The starting design is an antibody Fv modelled against a bacterial HTH OST-type domain-containing protein, where it sits across a surface of helices and connecting loops.

Target sequence: MRTLRTAVEQTADDDGWAHLGKVGQYISNNSSFSPVNYGYKKLSDLIRASELFDIDTREKNVVFIRSPEK

Starting design: VH: EVQLVESGGGLVQPGGSLRLSCAASGFTLNMYLMNWVRQAPGKGLEWVGQIYPFKNTYTTHYAESVKGRFTISRDDSKNSLYLQMNSLKTEDTAVYYCAREDVYGYDGTDYWGQGTTVTVSS VL: DIVMTQTPLSLSVTPGQPASISCKSSQSVLNKVGINYLNWVLQKPGQSPQRLIYEASKRASGVPDRFSGSGSGTDFTLKISRVEAEDVGVYYCMQELEYLTFGQGTKLEIK

Predicted complex (target, then binder):
């Protein structure tokens, strides 16, 4: 899960929202992390199950995620 | 734009071999779960096999009808997917598609190539 | 193996009328977070397949809202509220929970 947090931080825009595709690209390029190892076929499903991130589904089903603030 | 282009189809005798290629453009192939799907003449769609994305998890899975005869591989430097078909049978005659699954949940859109035709005949 | 069974296998519909296609799976296609890994795919004449519906009820980008999907677990339905001439083709349900398996297809024709 630390890998997900790092990927979100490294790909987030100025408002803290990260495009899910960019998060996935960062993970693929910078780690051996895989949602399959956690029993999930899709990264978005692992993220939903983790309950660690805010999720914003925008127009045309484009997904953005953010680390919540306290 | 996302494109998938299959090639390498042709006429081959039973027992022969053929290697299909799927060239990807507009995206990085190694980030996606890729499938081979075939369609025999006048028939429905049939899954052939898949290769998983992500580093260190490029596992493959196959339909029972092709297991042991077909091998899926990818070459990330060429952004290409391959289907090696050995010990071909007449029932392998079909149009073969490569298809991209949306493992990141972008917009729900699938992408399929135009297909390449394999004919296995005496 | 998860077997997908479609009914009917053929439909002939007057333009402007509704159509409905049923799909049943031999096992539940719900994943561990409660998402149905059930898709509807259309193959128009002479074309490659294209996804219409994913996660049982979500329309893929660019799909008209006259297409709707419903159902959960093992029973799923695709509805077209008003069939248009461009809707002709073969409709497949496809599960993606365990590898991929397709239904037999439903050929939709205009009367």
């Amino acid at each position: 899960m630390r890998t997900l947090r790092t990927a979100v931080e490294q790909t987030a825009d100025d408002d803290g929202w990260a495009h899910l595709g960019k998060v996935g690209q960062y993970i693929s390029n910078n780690s051996s992390f895989s949602p399959v190892n956690y029993g999930y076929k899709k990264l978005s499903d692992l993220i939903r199950a983790s309950e660690l991130f805010d999720i914003d589904t925008r127009e045309k089903n484009v997904v953005f995620i953010r680390s919540p603030e306290k | 734009e996302v494109q998938l282009v299959e090639s390498g189809g042709g006429l081959v005798q039973p027992g022969g071999s053929l290697r299909l290629s799927c060239a990807a453009s507009g995206f990085t192939l190694n980030m996606y779960l890729m499938n081979w799907v075939r369609q025999a003449p006048g028939k429905g769609l049939e899954w052939v096999g898949q290769i998983y994305p992500f580093k260190n998890t490029y596992t493959t899975h196959y339909a029972e009808s092709v297991k042991g005869r077909f091998t899926i591989s990818r070459d990330d430097s060429k952004n290409s997917l391959y289907l090696q078909m050995n010990s071909l049978k007449t029932e392998d005659t079909a149009v073969y598609y490569c298809a991209r699954e949306d493992v990141y949940g972008y917009d729900g859109t699938d992408y399929w190539g135009q297909g390449t035709t394999v004919t296995v005949s005496s | 193996d998860i077997v997908m069974t479609q009914t009917p296998l053929s439909l002939s519909v007057t333009p402007g009328q509704p159509a409905s296609i049923s799909c049943k799976s031999s096992q539940s296609v719900l994943n561990k977070v409660g998402i149905n890994y059930l898709n509807w795919v259309l193959q128009k004449p002479g074309q490659s397949p294209q996804r219409l519906i994913y996660e049982a009820s979500k329309r893929a980008s660019g799909v008209p809202d006259r297409f709707s999907g419903s159902g959960s677990g093992t029973d799923f339905t695709l509805k077209i509220s008003r069939v248009e001439a461009e809707d002709v083709g073969v409709y497949y349900c496809m599960q993606e929970l365990e590898y991929l398996t397709f239904g037999q297809g439903t050929k939709l024709e205009i009367k």

All structures and changes in binding described here come from computation, not measurement. Binder residues carry the prefix H: or L: for the heavy or light chain, target residues have no prefix, and numbering runs sequentially along each chain.

CDR-H3 lies at the center, where H:Glu101 forms a salt bridge with Lys41 and H:Val103 pairs its backbone with that of Leu43. The other heavy-chain loops cover Gln25, Ser28 and Ser34 through Val36. CDR-L1 meets Tyr40, Asp45 and Ala49, while L:Glu96 pairs with Lys41 and Lys42.

## Step 1: L:S61G

L:Ser61, in CDR-L2, has no lasting contact with the target. Its mutation to glycine is predicted to leave binding essentially unchanged and is not kept. Glycine makes no contact either, which probably explains the indifference.

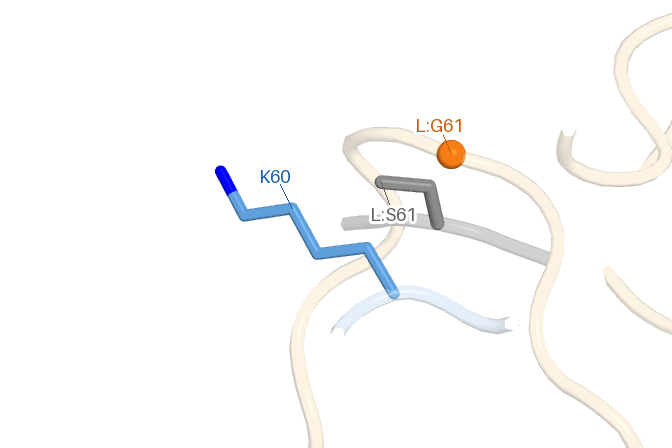
L:S61G near Lys60, with the old side chain in gray, the new in orange and the target in blue. Here and below, any dashes link polar atoms that lie close in one sampled model; the discussion ignores those that don't recur across predictions.

## Step 2: L:N31D/L:L100Y

L:Asn31 hydrogen-bonds to Asp45, and L:Leu100 grazes Lys41. The pair of mutations is computed to be unfavorable and is dropped. L:Asp31 puts a negative charge beside Asp45, L:Tyr100 finds no partner, and the pose shifts, breaking the H:Glu101 salt bridge. Repulsion is a plausible cause, though the tyrosine may contribute.

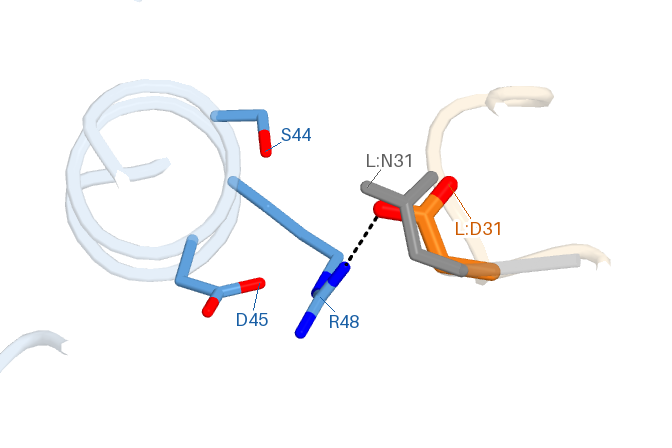
L:N31D beside Ser44, Asp45 and Arg48, with the old binder superposed on the new pose.

## Step 3: H:N56L/H:D107Q/L:K32Q

H:Asn56 lightly contacts Ser32, H:Asp107 skims Lys60 and Asn61, and L:Lys32 rests on Tyr40. Predicted binding hardly changes, so the starting design remains the current lead. H:Leu56 settles against Ser32, while H:Gln107 and L:Gln32 hydrogen-bond to the backbones of Lys60 and Gly39, respectively. Such bonds may only repay the cost of displacing water.

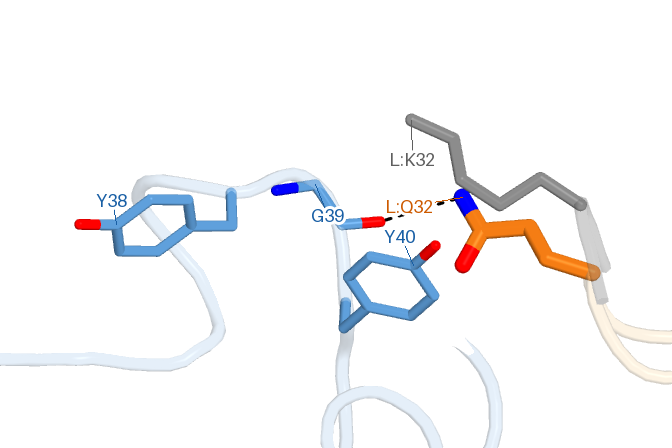
L:K32Q beside Tyr38, Gly39 and Tyr40.

## Step 4: H:Y104I/H:D107L

In CDR-H3, H:Tyr104 lies against Gly24 and Leu43, and H:Asp107 just reaches Lys60 and Asn61. The mutations are predicted to stabilize the complex, and this variant becomes the current lead.

H:Ile104 keeps the tyrosine's contacts, adds Leu20 and forms a backbone hydrogen bond with Ser44, as does H:Gly105. H:Leu107 only brushes Asn61. A compact aliphatic side chain probably suits the leucine patch and lets the loop sit closer, although neither mutation is tested alone.

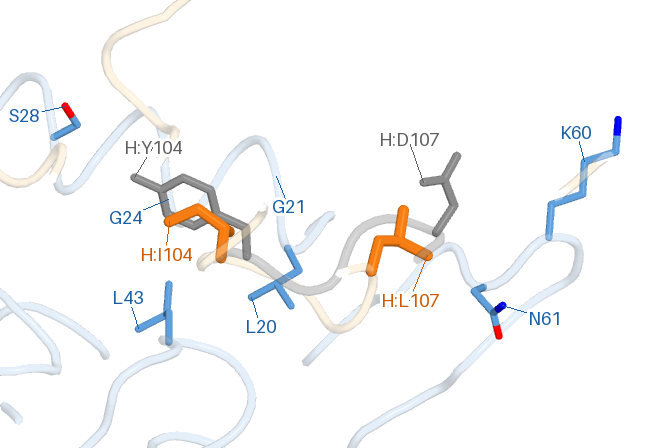
H:Y104I/H:D107L among Leu20, Gly24, Leu43, Lys60 and Asn61.

## Step 5: H:K55P/H:Y106P/L:Y37E

H:Lys55 sits loosely near Ser28 and Ser32. H:Tyr106 contacts Val63 and hydrogen-bonds to Ser44 and Arg48, while L:Tyr37 leans on Lys42 and bonds to Asp45. The combination is computed to be favorable and is carried forward.

H:Pro106 retains Val63 and makes a backbone hydrogen bond to Lys42, and H:Pro55 grazes Ser32 through Ser34. L:Glu37 gains a salt bridge with Lys42 despite lying near the like-charged Asp45. Stiffer loops or the new charge pair could account for the gain.

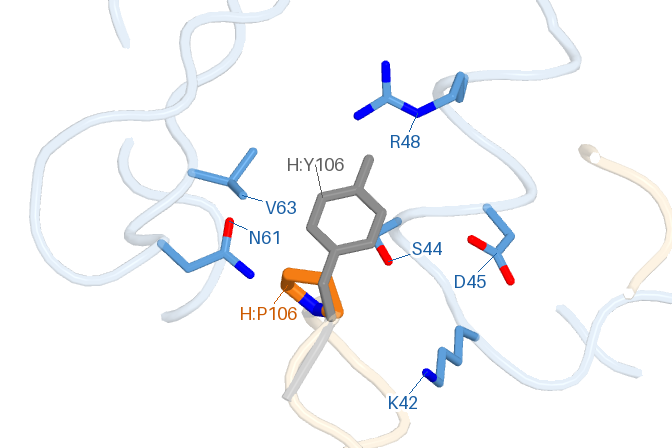
H:Y106P with Lys42, Ser44, Arg48 and Val63.

## Step 6: H:N56P

H:Asn56, in CDR-H2, now rests against Val36. Proline here is predicted to weaken binding and is not adopted. It loses touch with the target, and although H:Phe54 gains contacts from Ser34 to Val36, H:Gly105 loses its bond to Ser44. The constrained backbone may alter how the heavy chain sits.

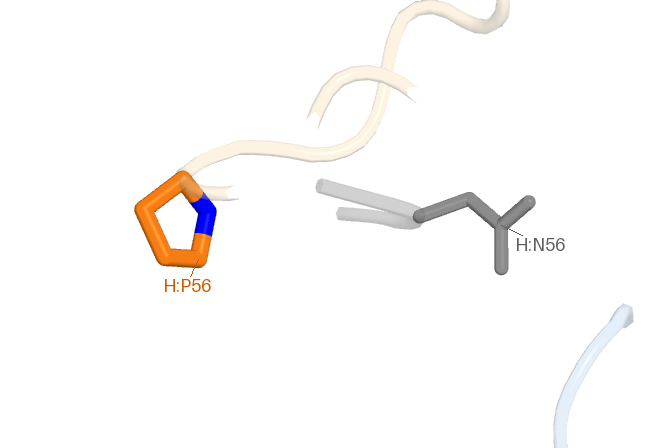
H:N56P with the old binder superposed on the new pose and no target residue close enough to draw.

## Step 7: H:P55K/L:Y54R

H:Pro55 skims Ser32 through Ser34, and the framework residue L:Tyr54 lies against Asn61 and hydrogen-bonds to it. The computed effect is about neutral, leaving the current lead in place. L:Arg54 preserves the hydrogen bond, and the restored H:Lys55 just reaches Ser28. Unless the effects cancel, H:Pro55 probably contributes little to the gain in step 5.

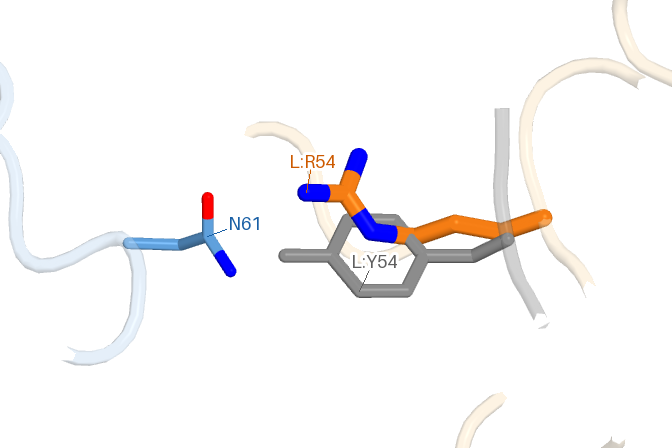
L:Y54R beside Asn61.

## Step 8: H:N56D/L:V33N

H:Asn56 contacts Val36, while L:Val33 sits against Asp45 and Ala49 on a target helix. Together the mutations are predicted to destabilize the complex, and both are discarded. H:Asp56 disengages, and L:Asn33 trades close packing for a hydrogen bond to the Asp45 backbone. Lost packing at either site could be responsible.

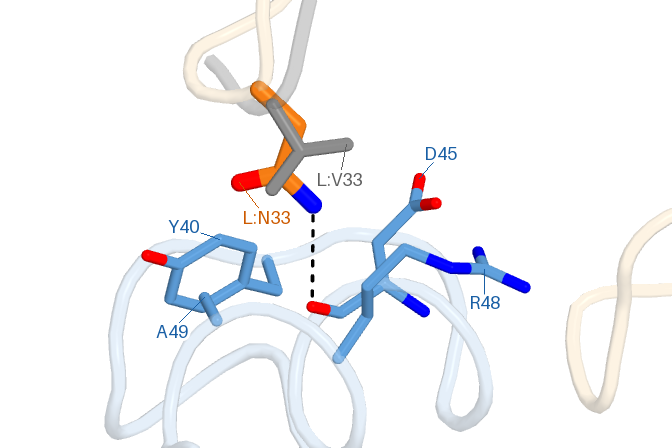
L:V33N with Tyr40, Asp45, Arg48 and Ala49.

## Step 9: H:M31L

H:Met31, in CDR-H1, covers Gly24 and Gln25. Leucine is predicted to strengthen binding and enters the current lead. It covers the same residues, while elsewhere H:Pro106 gains contact with Asn61 and L:Tyr54 loses its hydrogen bond there. These contacts do not clearly explain the gain, though the less flexible leucine may cost less entropy to hold against the helix.

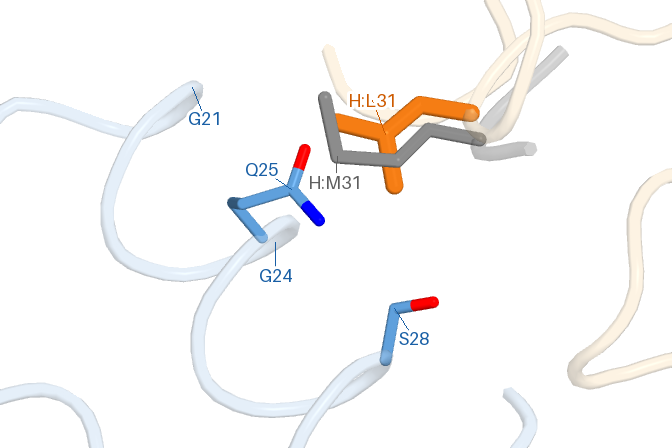
H:M31L beside Gly21, Gly24, Gln25 and Ser28.

## Step 10: H:N56P

In the current lead, H:Asn56 hydrogen-bonds to Ser34 as well as touching Val36. Proline is again computed to be unfavorable, so asparagine stays. Both interactions vanish, and renewed contacts from H:Phe54 apparently fail to compensate.

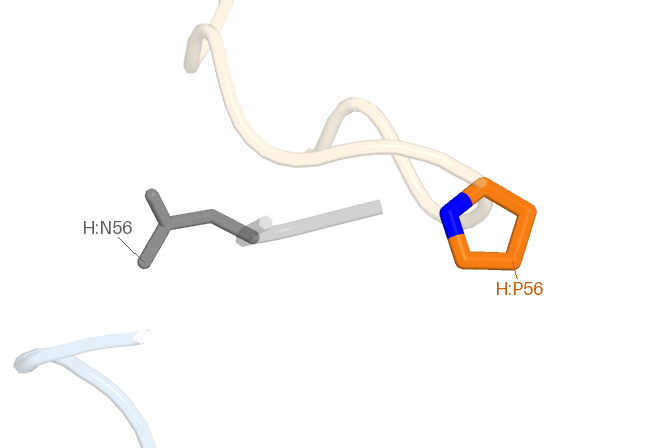
H:N56P with the old binder overlaid on the new pose and no target residue within drawing range.

## Step 11: H:V103Q/L:S61W

H:Val103 lies against Lys41 and pairs with the Leu43 backbone, while L:Ser61 brushes Lys60. This variant is predicted to weaken binding greatly and is set aside. H:Gln103 keeps the backbone bond, but neither it nor H:Leu33 now rests on Lys41. L:Trp61 meets Lys60. Losing nonpolar cover over the Lys41 side chain is a likely cost, although the bulky tryptophan cannot be excluded.

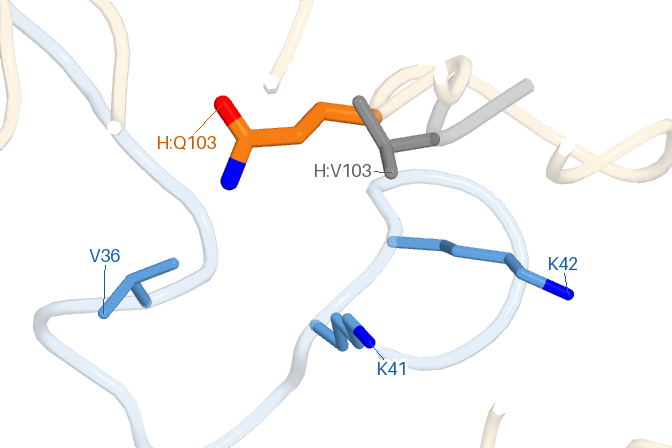
H:V103Q with Val36, Lys41 and Lys42.

## Step 12: H:N56P/H:P106Y

H:Asn56 engages Ser34 and Val36, and H:Pro106 engages Lys42, Asn61 and Val63. Mutating both is predicted to destabilize the complex, and the current lead stands. H:Tyr106 recovers its bonds to Ser44 and Arg48, but H:Pro56 again has no partner. Because H:N56P is unfavorable alone, this step says little about position H:106.

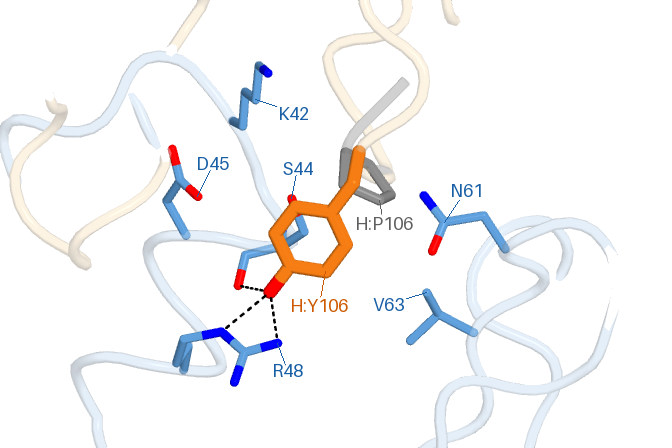
H:P106Y with Lys42, Ser44, Arg48, Asn61 and Val63.

## Step 13: H:Y52Q/H:P55Y/H:G105R

H:Tyr52 rests on Val36, H:Pro55 skirts Ser28 and Ser32 through Ser34, and the H:Gly105 backbone bonds to Ser44. The set is computed to be strongly unfavorable and is rejected. The variant cannot be placed reliably on the target, so its contacts are unknown. Arginine may crowd the close approach that glycine allows, but any of the mutations could contribute.

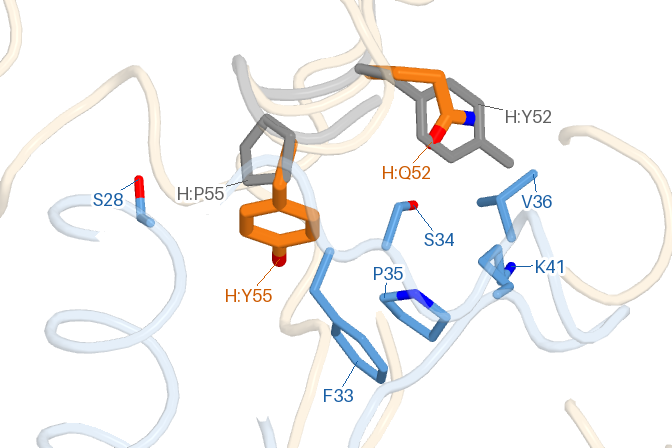
H:P55Y/H:Y52Q near Ser28, Ser34, Val36 and Lys41, with the variant superposed on the earlier design's pose.

## Step 14: L:I35T

L:Ile35, in CDR-L1, makes only glancing contact with Asp45. Threonine is predicted to neither strengthen nor weaken binding appreciably and is not retained. Its contact with Arg48 is similarly faint, suggesting a peripheral position.

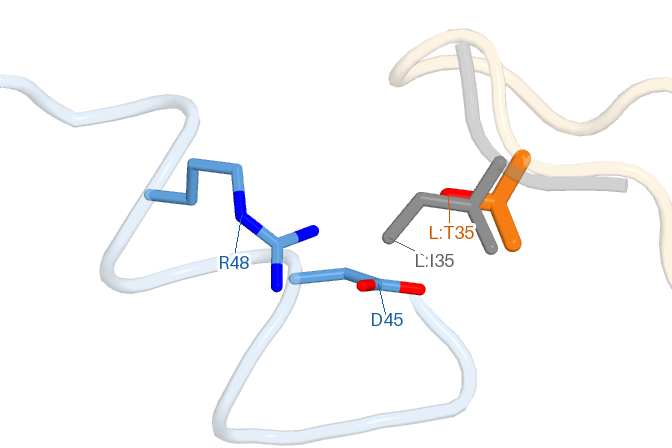
L:I35T near Asp45 and Arg48.

## Step 15: H:E101Q/H:V103W/L:V33Y

H:Glu101 and H:Val103 hold Lys41 by charge and packing, and L:Val33 fits against Asp45 and Ala49. The mutations are predicted to destabilize the complex severely, and none is kept. No dependable pose emerges to explain why. Neutralizing the salt bridge and forcing large rings into valine-sized spaces are both plausible causes.

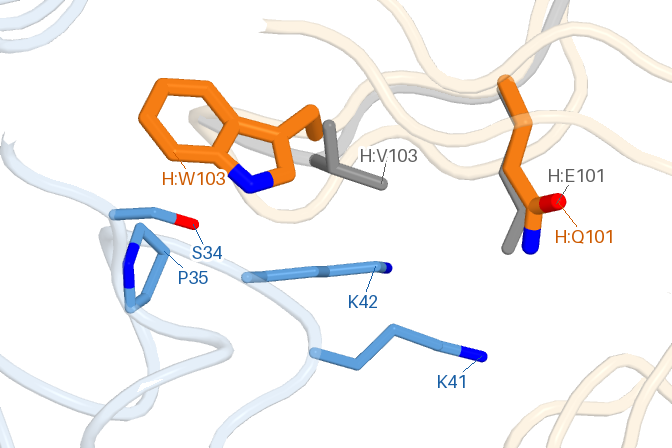
H:V103W/H:E101Q with Ser34, Pro35, Lys41 and Lys42.

## Step 16: H:N30S/H:Y58I

H:Asn30 grazes Gln25 and Ser28, and H:Tyr58 makes no persistent contact. The pair is computed to be favorable and joins the current lead. Neither new side chain engages the target, so the effect is probably indirect. H:Tyr52 gains a hydrogen bond to the Lys41 backbone and H:Phe54 settles onto Ser34 and Pro35, while H:Leu31 loses Gly24 and H:Ile104 loses Leu43.

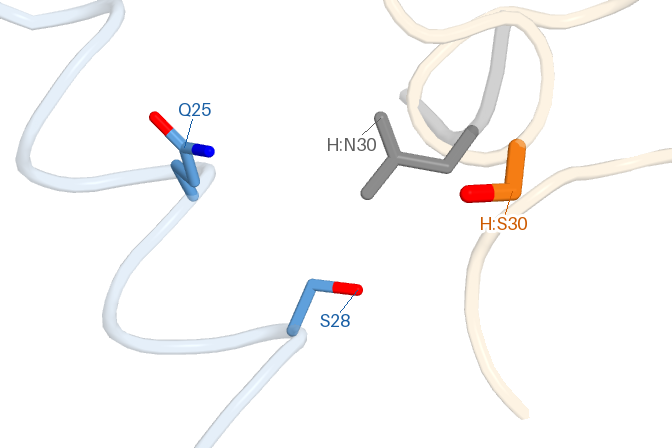
H:N30S near Gln25 and Ser28.

## The resulting design and the target's preferences

The lead after step 16 is the best design overall, with a confidently modelled interface and far stronger predicted binding than the start. It carries H:N30S/H:M31L/H:K55P/H:Y58I/H:Y104I/H:Y106P/H:D107L/L:Y37E.

Final design: VH: EVQLVESGGGLVQPGGSLRLSCAASGFTLSLYLMNWVRQAPGKGLEWVGQIYPFPNTITTHYAESVKGRFTISRDDSKNSLYLQMNSLKTEDTAVYYCAREDVIGPLGTDYWGQGTTVTVSS VL: DIVMTQTPLSLSVTPGQPASISCKSSQSVLNKVGINELNWVLQKPGQSPQRLIYEASKRASGVPDRFSGSGSGTDFTLKISRVEAEDVGVYYCMQELEYLTFGQGTKLEIK

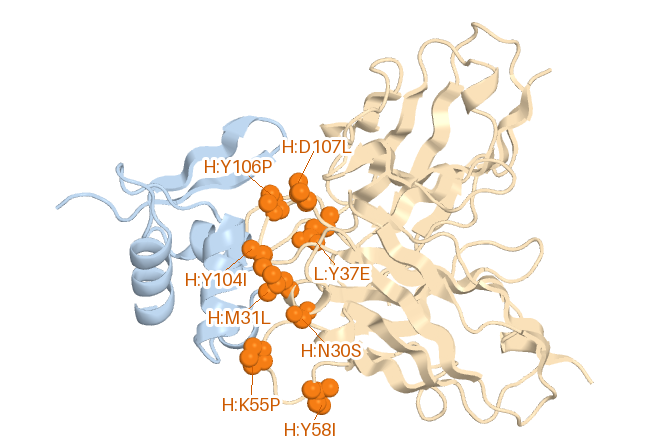
The final complex, with the target in pale blue, the binder in pale orange and side chains that differ from the start as orange spheres.

The predictions favor a compact CDR-H3 whose backbone bonds to Leu43 and Ser44. This means valine at H:103, isoleucine at H:104 against Leu20 and Gly24, and glycine at H:105, followed by proline and leucine near Asn61. They also favor meeting Lys41 with both acidic partners, H:Glu101 and L:Glu37, and nonpolar surface from H:Leu33, H:Tyr52 and H:Val103.

On the flanks, single mutations support leucine at H:31 against Gln25 and asparagine over proline at H:56 beside Val36. Near Asp45 and Ala49, the favored residues are a neutral hydrogen-bond donor at L:31 and a small hydrophobic side chain at L:33.

The clearest substitution to avoid is proline at H:56. Combined mutations argue, less directly, against polar or bulky replacements at H:103 and L:33, a large residue at H:105, and loss of the H:Tyr52 ring or the H:Glu101 charge. An acid near Asp45 appears risky unless, like L:Glu37, it also reaches a target lysine.